# A minibinder for a phasin domain-containing protein

The target is the phasin domain-containing protein from Hyphomicrobiales.

Target sequence: MLNLTKQSPVAMLSLPMMATGHNPFFAATRFQANAFKGMMRYQIETLSFLTHRYEQDVKLADDLLASDEFNDAFDVLGNFMQNATSDYAAEAGKIATIGAKLASETAKRLRKEAEATIEAIAARTVA

Starting binder sequence: DKIEFAKEIFEQAYEAIEELNDGGNSELAVLFFRDVFPLVALIPGDFDEEIEEMFEEFLEKIEKL

Co-folded model of the target and the binder:
Amino acid sequence: MLNLTKQSPVAMLSLPMMATGHNPFFAATRFQANAFKGMMRYQIETLSFLTHRYEQDVKLADDLLASDEFNDAFDVLGNFMQNATSDYAAEAGKIATIGAKLASETAKRLRKEAEATIEAIAARTVA
Amino acid sequence: DKIEFAKEIFEQAYEAIEELNDGGNSELAVLFFRDVFPLVALIPGDFDEEIEEMFEEFLEKIEKL
């Protein structure tokens, strides 16, 4: 029961309408959910990338422990550096893709809300 | 040799950091630096003053980015 604080009539009417998907609060929730999804995808990618880099750190240690000569150690270090350079460049691309997907989904949602608003205004005008 | 290897490593690291930073990926540039920074301690052989000078020069260049 919403009985301990003052509430606006809009807030009181909006609570039951949030379940329909046709009110402004429900539209705002969908924008927030879309942004939250994008942030979680970014965090998932970051954790996956860091896990891969830590695995490469373990591989570096293993390869150095297995090396018998300076030439072998130099090759191991050079490969690590080259792989790191490649991995970080690829990660920049993956992050850009996540951002592009979020931007695309946001634009689609904005278009849907704009179309719904235009239809609502047209209906009222005709009436 | 050790000096030439160190020179190539520092040049590769700087270029990668610069590209990441210029492309708007400054957080990745920091992670890259932290990932490859320990290679300096792992270069085989005794401590070398010339390599230390290269590393300090590298750090100065990175600070200006």

Every structure and every binding outcome below is a computed prediction from modelled complexes of target and binder, not a laboratory measurement.

## 1. p.Glu27Asn/p.Leu28Glu

Variant p.Glu27Asn/p.Leu28Glu on the binder is predicted to have far lower affinity than the starting design, the best design so far. Both residues sit early in the binder's helix 2. Glu27 hydrogen-bonds to target Tyr42, while Leu28 lies against target Tyr88, Glu91, Ala92 and Ile95. The model finds no reliable placement for the variant, so its new contacts can't be read. A likely problem is that Glu28 brings a negative charge close to the target's own Glu91. Neither substitution is kept.

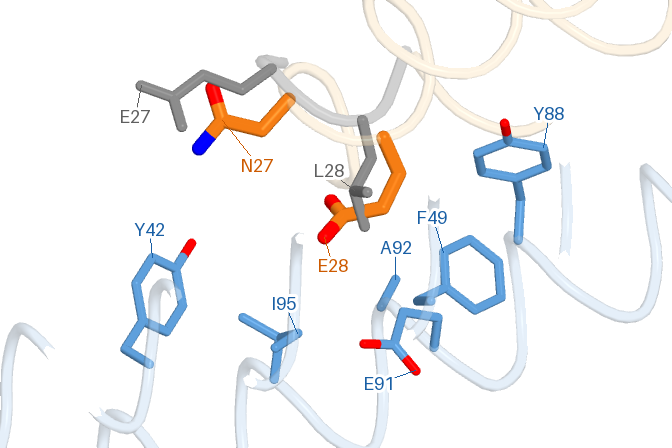
Close-up of p.Leu28Glu and p.Glu27Asn with target residues Tyr42, Phe49, Tyr88, Glu91, Ala92 and Ile95; the old side chains are gray, the new ones orange and the target's residues blue. The close-ups each come from a single predicted structure, whose polar contacts are dashed; the text goes by what most predictions agree on, which may be fewer bonds.

## 2. p.Ile9Val/p.Phe32His/p.Pro44Leu

Carrying p.Ile9Val/p.Phe32His/p.Pro44Leu, the binder is expected to attach far less firmly than the best design so far. In that design, Ile9 of helix 1 touches target Met81. Phe32 of helix 2 covers target Met81, Ala84, Thr85 and Tyr88, and Pro44, in the loop after helix 2, rests on target Phe70, Ala73 and Phe74. The variant's placement is too uncertain to show what replaces these contacts. Histidine is smaller and more polar than phenylalanine, which may suit this mostly nonpolar patch poorly, but the three changes can't be separated. The starting design stays in place.

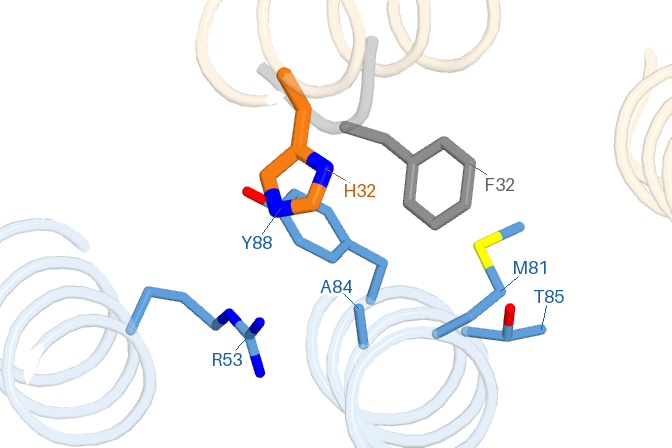
Close-up of p.Phe32His, the variant laid onto the earlier design's pose, with target residues Arg53, Met81, Ala84, Thr85 and Tyr88.

## 3. p.Asn25Tyr/p.Phe32Tyr

With p.Asn25Tyr/p.Phe32Tyr, predicted affinity is about the same as that of the best design so far. Asn25, in the loop between helices 1 and 2, only grazes target Ala92. Tyr25 lies against Ala92, and its side chain hydrogen-bonds to that residue's backbone. Tyr32 keeps target Ala84, Thr85 and Tyr88, adds a hydrogen bond to Thr85 and gives up Met81. Elsewhere, binder Gln12 gains a hydrogen bond to Thr85 while binder Glu27 loses its bond to Tyr42. Gains and losses may roughly cancel. The variant is not adopted.

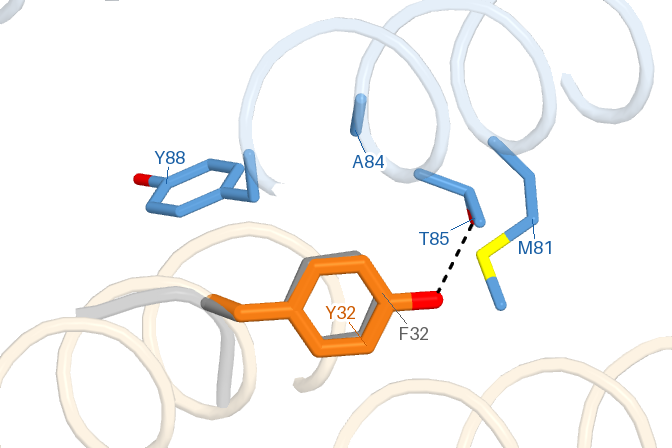
Close-up of p.Phe32Tyr with target residues Met81, Ala84, Thr85 and Tyr88.

## 4. p.Leu20Trp/p.Leu31Asn/p.Leu42Gly

The substitutions p.Leu20Trp/p.Leu31Asn/p.Leu42Gly likely make the binder a far looser one than the best design so far. Leu20, late in helix 1, meets target Tyr88. Leu31, in helix 2, meets target Leu50 and Tyr88, and its backbone also hydrogen-bonds to Tyr88. Leu42, at the end of helix 2, covers target Leu64 and Leu77. No trustworthy arrangement emerges for the variant. One plausible cost is nonpolar surface: asparagine is polar, and glycine has no side chain to offer. The starting design remains the reference.

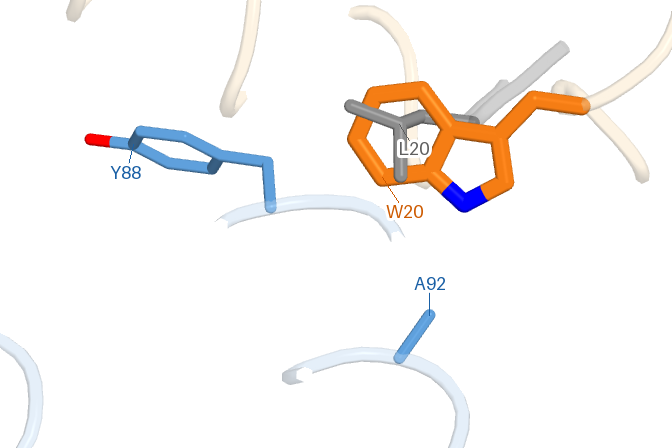
Close-up of p.Leu20Trp, the variant laid onto the earlier design's pose, with target residues Tyr88 and Ala92.

## 5. p.Phe32Ile/p.Pro44Thr

Variant p.Phe32Ile/p.Pro44Thr on the binder is modelled with far lower affinity than the best design so far. Phe32 spans target Met81, Ala84, Thr85 and Tyr88; Pro44 sits on target Phe70, Ala73 and Phe74. Once both change, the model no longer commits to a placement. Isoleucine is nonpolar but lacks the aromatic ring that tyrosine preserved at position 32, and that loss may matter. Threonine at 44 could contribute as well, so the blame stays shared. Both substitutions are dropped.

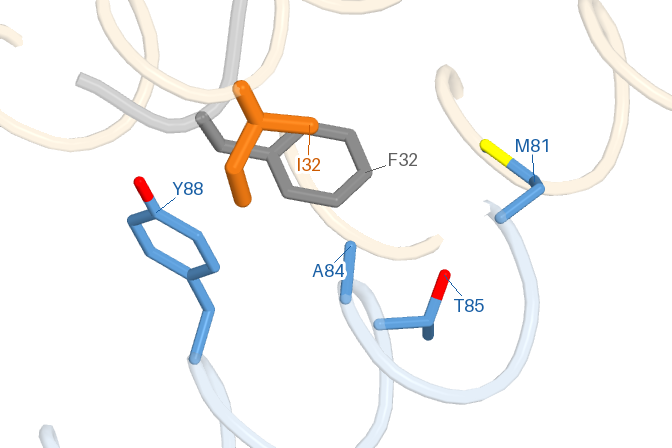
Close-up of p.Phe32Ile, the variant laid onto the earlier design's pose, with target residues Met81, Ala84, Thr85 and Tyr88.

## 6. p.Lys2His/p.Asn25Phe/p.Asp35Glu

Carrying p.Lys2His/p.Asn25Phe/p.Asp35Glu, the binder is predicted to attach more firmly than the best design so far. At the start of helix 1, Lys2 touches target Phe74; His2 touches Asn71 and Phe74 and hydrogen-bonds to Asp75. Phe25 turns a grazing loop contact into a real one with target Ala92 and Ile95. In helix 2, Glu35 keeps Asp35's salt bridge to target Arg53 and hydrogen bond to Tyr88, and also lies along Arg53, though target Asp57 is still an unfavorable like charge nearby.

There are losses too: binder Phe5 leaves Phe74 and Leu77, and the Leu31 backbone bond to Tyr88 disappears. The added nonpolar contact at 25 probably helps, but no single substitution can claim the gain. All three are carried forward in the new best design.

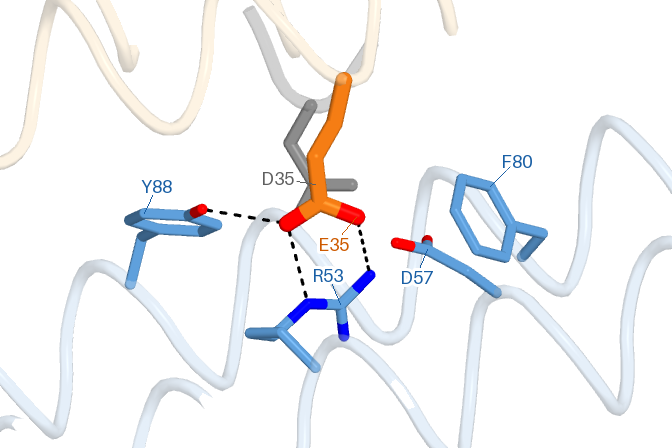
Close-up of p.Asp35Glu with target residues Arg53, Asp57, Phe80 and Tyr88.

## 7. p.Leu28Phe/p.Leu31Ala/p.Leu39Ala

For p.Leu28Phe/p.Leu31Ala/p.Leu39Ala, predicted affinity is far below that of the best design so far. All three leucines belong to helix 2. Leu28 meets target Tyr88, Glu91, Ala92 and Ile95; Leu31 meets Leu50 and Tyr88; Leu39 meets Leu60, Leu77 and Phe80. The variant has no dependable modelled placement. Alanine is much smaller than leucine, so two of the changes probably strip away nonpolar contact, while the part played by Phe28 is unclear. The previous best is retained.

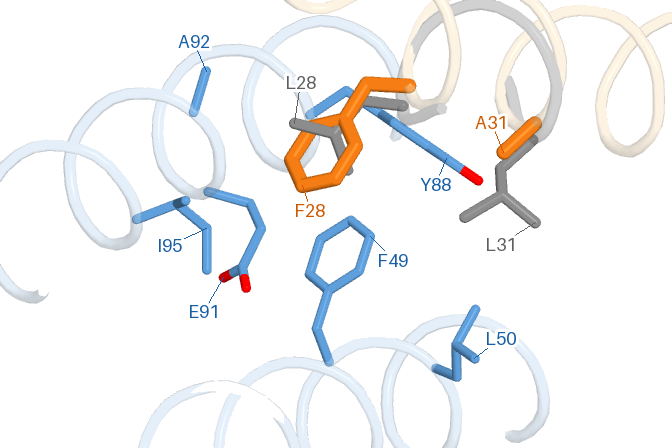
Close-up of p.Leu28Phe and p.Leu31Ala with target residues Phe49, Leu50, Tyr88, Glu91, Ala92 and Ile95.

## 8. p.Ala16Val/p.Leu20Thr

The pair p.Ala16Val/p.Leu20Thr likely makes a far looser binder than the best design so far. Both positions lie in helix 1. Ala16 is only at the edge of target Thr85, and Val16 loses even that. Leu20 sits against target Tyr88, whereas Thr20 leaves it and just brushes Ala92. Binder Glu35 picks up Phe80, but His2 loses Asn71 and Leu39 loses Leu60. Threonine is smaller and more polar than leucine, which may explain the weaker hold on Tyr88. Neither change is kept.

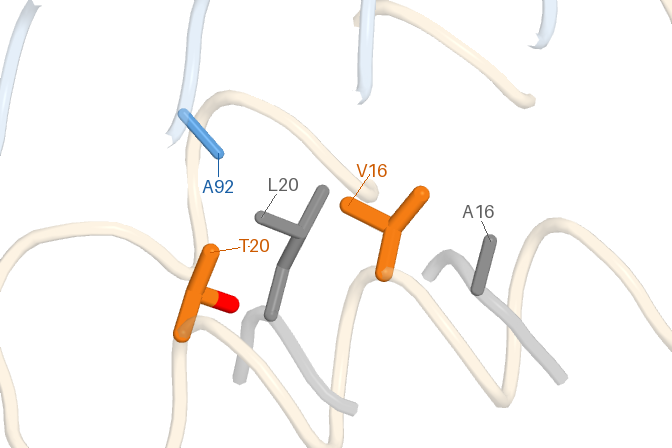
Close-up of p.Leu20Thr and p.Ala16Val, the old binder laid onto the new pose, with target residue Ala92.

## 9. p.Leu39Met/p.Asp46Pro/p.Glu50Met

Variant p.Leu39Met/p.Asp46Pro/p.Glu50Met on the binder has a predicted affinity roughly matched to the best design so far. Met39 holds target Leu77 and Phe80, exchanging Leu60 for Met81. Positions 46, in the loop after helix 2, and 50, in helix 3, have no lasting target contact before or after. Binder Phe5 regains Phe74 and Leu77, while His2, Ile9 and Phe10 each lose a contact. Methionine is also long and nonpolar, which probably lets it stand in for leucine. The variant is not carried forward.

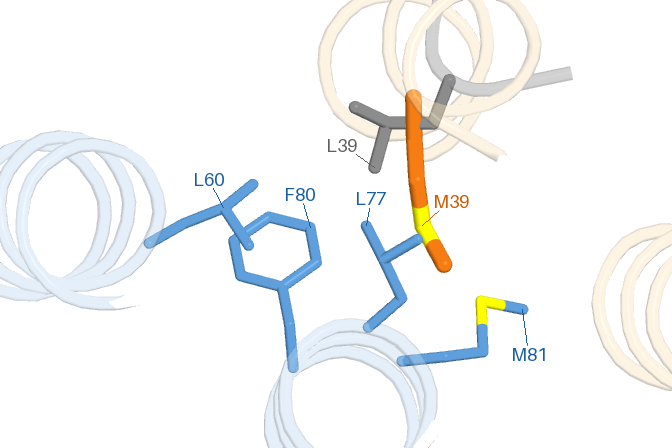
Close-up of p.Leu39Met with target residues Leu60, Leu77, Phe80 and Met81.

## 10. p.Leu28Ser/p.Leu31Gly/p.Glu35Ser

Carrying p.Leu28Ser/p.Leu31Gly/p.Glu35Ser, the binder is expected to attach far less firmly than the best design so far. Ser28 keeps only target Tyr88, giving up Glu91, Ala92 and Ile95. Gly31 loses both Leu50 and Tyr88. Ser35 merely skims Asp57, so the salt bridge to target Arg53 and the hydrogen bond to Tyr88 are gone. The binder also shifts on the target, and Phe25 leaves Ala92. Replacing two leucines and a charged residue with much smaller side chains probably removes too much of helix 2's grip. The best design is unchanged.

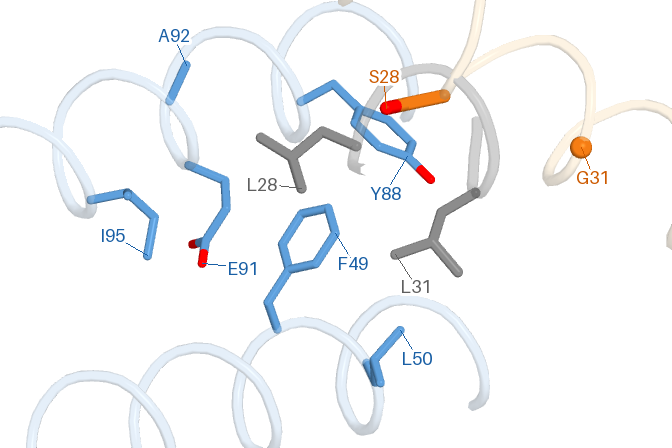
Close-up of p.Leu28Ser and p.Leu31Gly with target residues Phe49, Leu50, Tyr88, Glu91, Ala92 and Ile95.

## 11. p.Leu28Phe/p.Leu31Tyr/p.Phe32Tyr

With p.Leu28Phe/p.Leu31Tyr/p.Phe32Tyr, predicted affinity drops far below the best design so far. Before the change, Leu28 and Leu31 share target Tyr88, with Leu28 also reaching Glu91, Ala92 and Ile95 and Leu31 reaching Leu50. Phe32 contacts Ala84, Thr85 and Tyr88. The variant can't be placed with confidence. Tyr32 was tolerated in an earlier pairing, so the bulkier aromatic rings at 28 and 31 are the likelier trouble, though this variant doesn't prove it. All three substitutions are set aside.

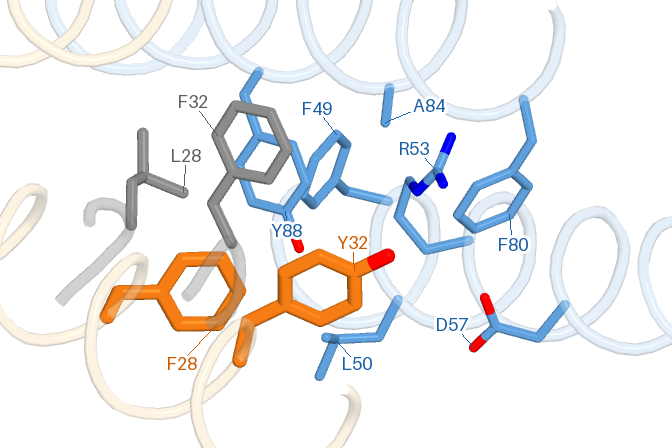
Close-up of p.Phe32Tyr and p.Leu28Phe, the variant laid onto the earlier design's pose, with target residues Phe49, Leu50, Arg53, Asp57, Phe80, Ala84 and Tyr88.

## 12. p.Glu27Gln/p.Leu31Phe

Together, p.Glu27Gln/p.Leu31Phe likely make the binder far looser than the best design so far. Glu27 has only a marginal contact with target Tyr42, and Gln27 has none that lasts. The larger change is at 31: Leu31 sits against target Leu50 and Tyr88, but Phe31 leaves both and barely reaches Tyr54. The whole binder shifts, with His2 moving from Asn71 and Phe74 to Phe70. Phenylalanine's bulkier ring may not fit where leucine did. The substitutions are not retained.

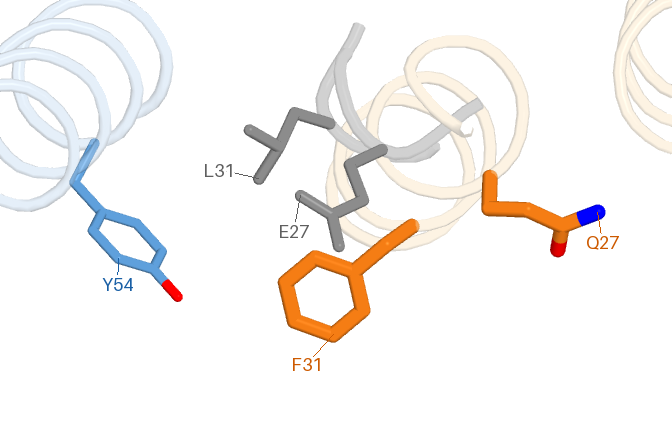
Close-up of p.Leu31Phe and p.Glu27Gln, the old binder laid onto the new pose, with target residue Tyr54.

## 13. p.His2Phe/p.Phe32Tyr/p.Glu35Met

Variant p.His2Phe/p.Phe32Tyr/p.Glu35Met on the binder is predicted to have far lower affinity than the best design so far. His2 contacts target Asn71 and Phe74 and hydrogen-bonds to Asp75. Phe32 covers Ala84, Thr85 and Tyr88, and Glu35 pairs with Arg53 and hydrogen-bonds to Tyr88. No convincing placement is modelled for the variant. Methionine has no charge to pair with Arg53, a probable contributor, although the changes at 2 and 32 came along with it. The best design stays as it was.

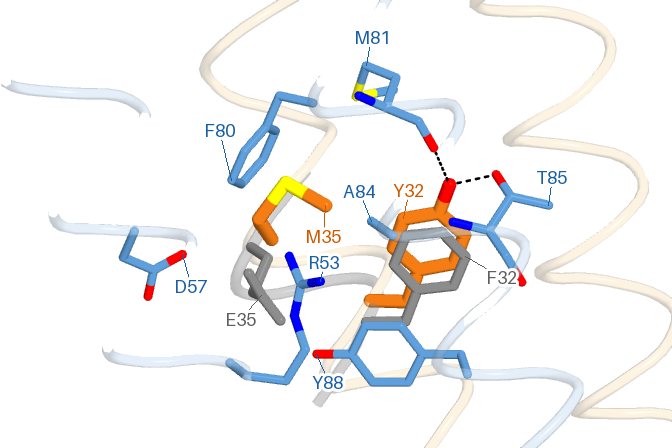
Close-up of p.Phe32Tyr and p.Glu35Met with target residues Arg53, Asp57, Phe80, Met81, Ala84, Thr85 and Tyr88.

## 14. p.Pro38Leu/p.Asp46Pro

Carrying p.Pro38Leu/p.Asp46Pro, the binder is predicted to attach more firmly than the best design so far. Position 38 is in helix 2 and position 46 in the following loop, and neither has lasting contact with the target in either version. Changes appear elsewhere: binder Phe5 regains target Phe74 and Leu77, and Phe32 regains Met81, while His2 loses Asn71, Ile9 loses Gln82 and Phe10 loses Met81. Proline disfavors the interior of a helix, so Leu38 may steady helix 2, but the contacts can't confirm this or divide the credit. Both substitutions are carried forward.

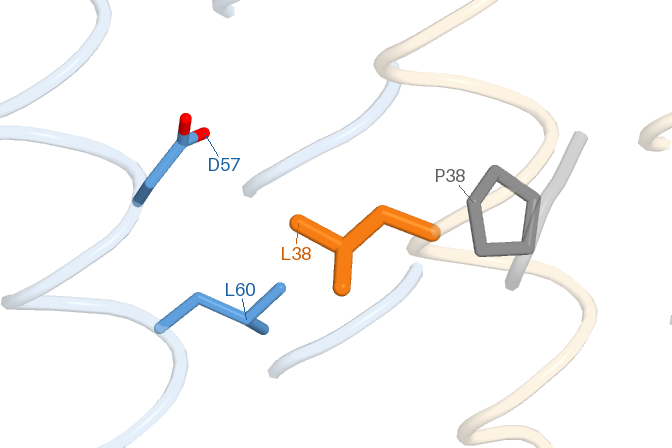
Close-up of p.Pro38Leu with target residues Asp57 and Leu60.

## 15. p.Asp1Ser/p.Glu18Lys/p.Phe37Lys

For p.Asp1Ser/p.Glu18Lys/p.Phe37Lys, predicted affinity is far below that of the best design so far. Asp1, at the binder's start, barely meets target Phe74, and Ser1 doesn't hold it. Glu18 in helix 1 and Phe37 in helix 2 have no lasting target contact, and neither do the lysines that replace them. Even so, the binder adopts a different placement. The direct contacts don't explain why, and the three changes can't be told apart. None is adopted.

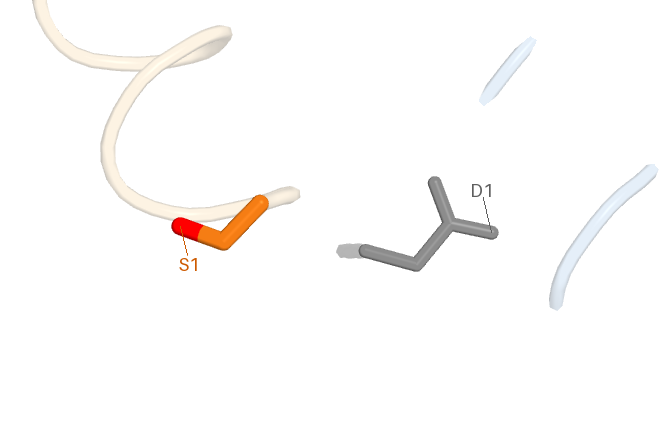
Close-up of p.Asp1Ser, the old binder laid onto the new pose, with no target residue close enough to be drawn.

## 16. p.His2Lys/p.Glu35Asp/p.Leu38Pro

The substitutions p.His2Lys/p.Glu35Asp/p.Leu38Pro likely make a far looser binder than the best design so far. They restore the starting residues at three positions. Lys2 barely touches target Phe74, which His2 held properly. Asp35 keeps the salt bridge to Arg53 and the hydrogen bond to Tyr88 but loses its broader contact with Arg53 and Phe80, perhaps because its side chain is shorter. Pro38, like Leu38, has no lasting target contact. Binder Leu28, Leu39 and Leu42 each lose a neighbor as well. The result favors the newer residues as a group, and they stay.

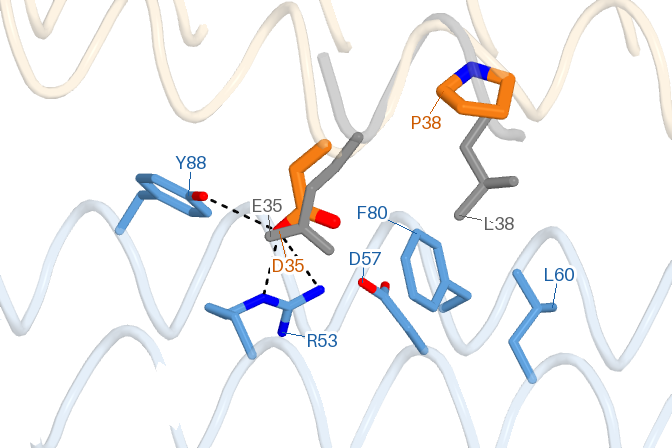
Close-up of p.Glu35Asp and p.Leu38Pro with target residues Arg53, Asp57, Leu60, Phe80 and Tyr88.

## 17. p.Leu39Lys/p.Ile43Leu/p.Pro44Val

Variant p.Leu39Lys/p.Ile43Leu/p.Pro44Val on the binder is modelled with far lower affinity than the best design so far. Lys39 forms a salt bridge with target Asp57 and lies along Leu60, Leu77 and Phe80, but gives up Met81. Leu43, in the loop, keeps Ile43's contact with Leu77. Val44 only grazes Phe74, where Pro44 also covers Phe70 and Ala73. Placing a charge in a largely nonpolar patch may cost more than the new salt bridge returns, though the weakened contact at 44 could be just as important. The previous best remains.

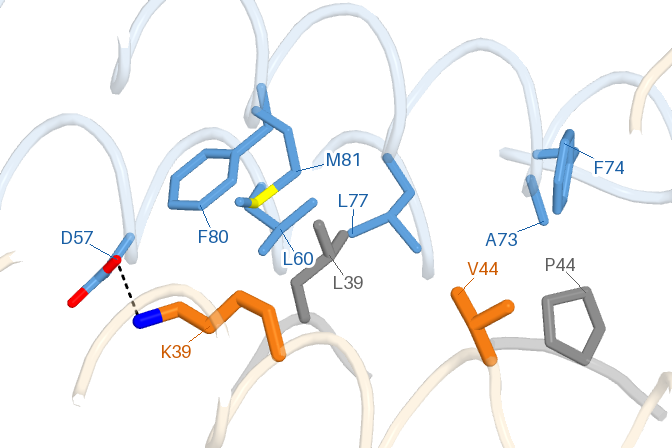
Close-up of p.Leu39Lys and p.Pro44Val with target residues Asp57, Leu60, Ala73, Phe74, Leu77, Phe80 and Met81.

## 18. p.Leu20Glu/p.Glu35Gln/p.Leu39Ile

Carrying p.Leu20Glu/p.Glu35Gln/p.Leu39Ile, the binder is expected to attach far less firmly than the best design so far. Glu20 still touches target Tyr88 and adds Ala89. Ile39 keeps all of Leu39's partners: Leu77, Phe80 and Met81. Gln35 hydrogen-bonds to Arg53 but can't form the salt bridge, and the bond to Tyr88 is lost. Binder Phe25 also comes away from Ala92 and Ile95. Losing the negative charge opposite Arg53 is a plausible cause, but not an isolated one. None of these substitutions is kept.

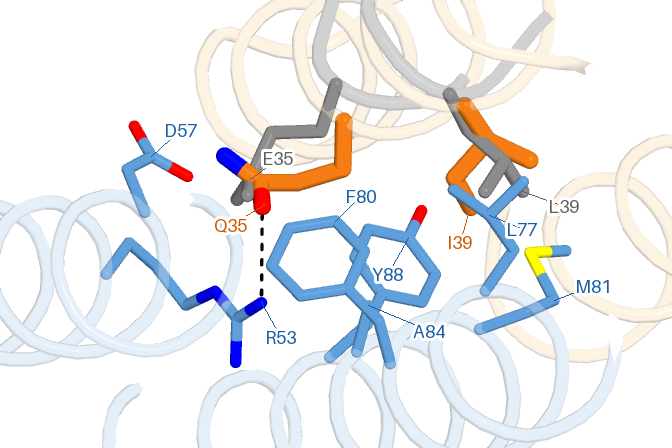
Close-up of p.Glu35Gln and p.Leu39Ile with target residues Arg53, Asp57, Leu77, Phe80, Met81, Ala84 and Tyr88.

## The overall best design

The overall best is the design reached with variant 14. It carries p.Lys2His/p.Asn25Phe/p.Asp35Glu/p.Pro38Leu/p.Asp46Pro and is predicted to bind far better than the starting design.

Final binder sequence: DHIEFAKEIFEQAYEAIEELNDGGFSELAVLFFREVFLLVALIPGPFDEEIEEMFEEFLEKIEKL

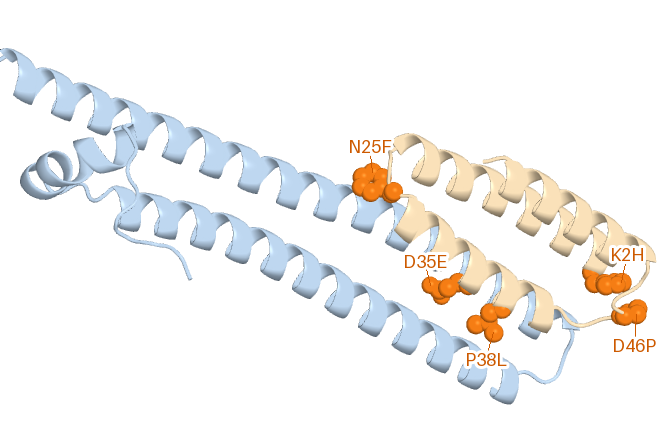
The whole final complex, with the target pale blue, the binder pale orange and the side chains that differ from the start shown as orange spheres.

## What this target wants from a binder

The predictions favor a nonpolar face on the binder's helix 2. Leucine is the safest choice at 28 and 31, where every replacement tried came with a large predicted loss, whether polar, smaller or aromatic. Position 32 favors an aromatic ring: phenylalanine is best supported, and tyrosine was neutral in one pairing. Position 39 favors a long nonpolar side chain, with leucine or methionine acceptable. Leu20 and Pro44 are also best left alone, though their replacements were always tested in company.

Position 35 favors a negative charge facing target Arg53. Glutamate looks preferable to aspartate, but that comparison always included other changes. At the edges, His2 and Phe25 belong to a favored combination without proof of their separate worth. Leu38 and Pro46 likewise arrived together, and their benefit isn't explained by direct contact.

What to avoid, on these predictions, is a negative charge at 28 near target Glu91, loss of charge at 35, and trimming the leucines of helix 2. Residues away from the target also deserve care, since changing 1, 18 and 37 together moved the whole binder.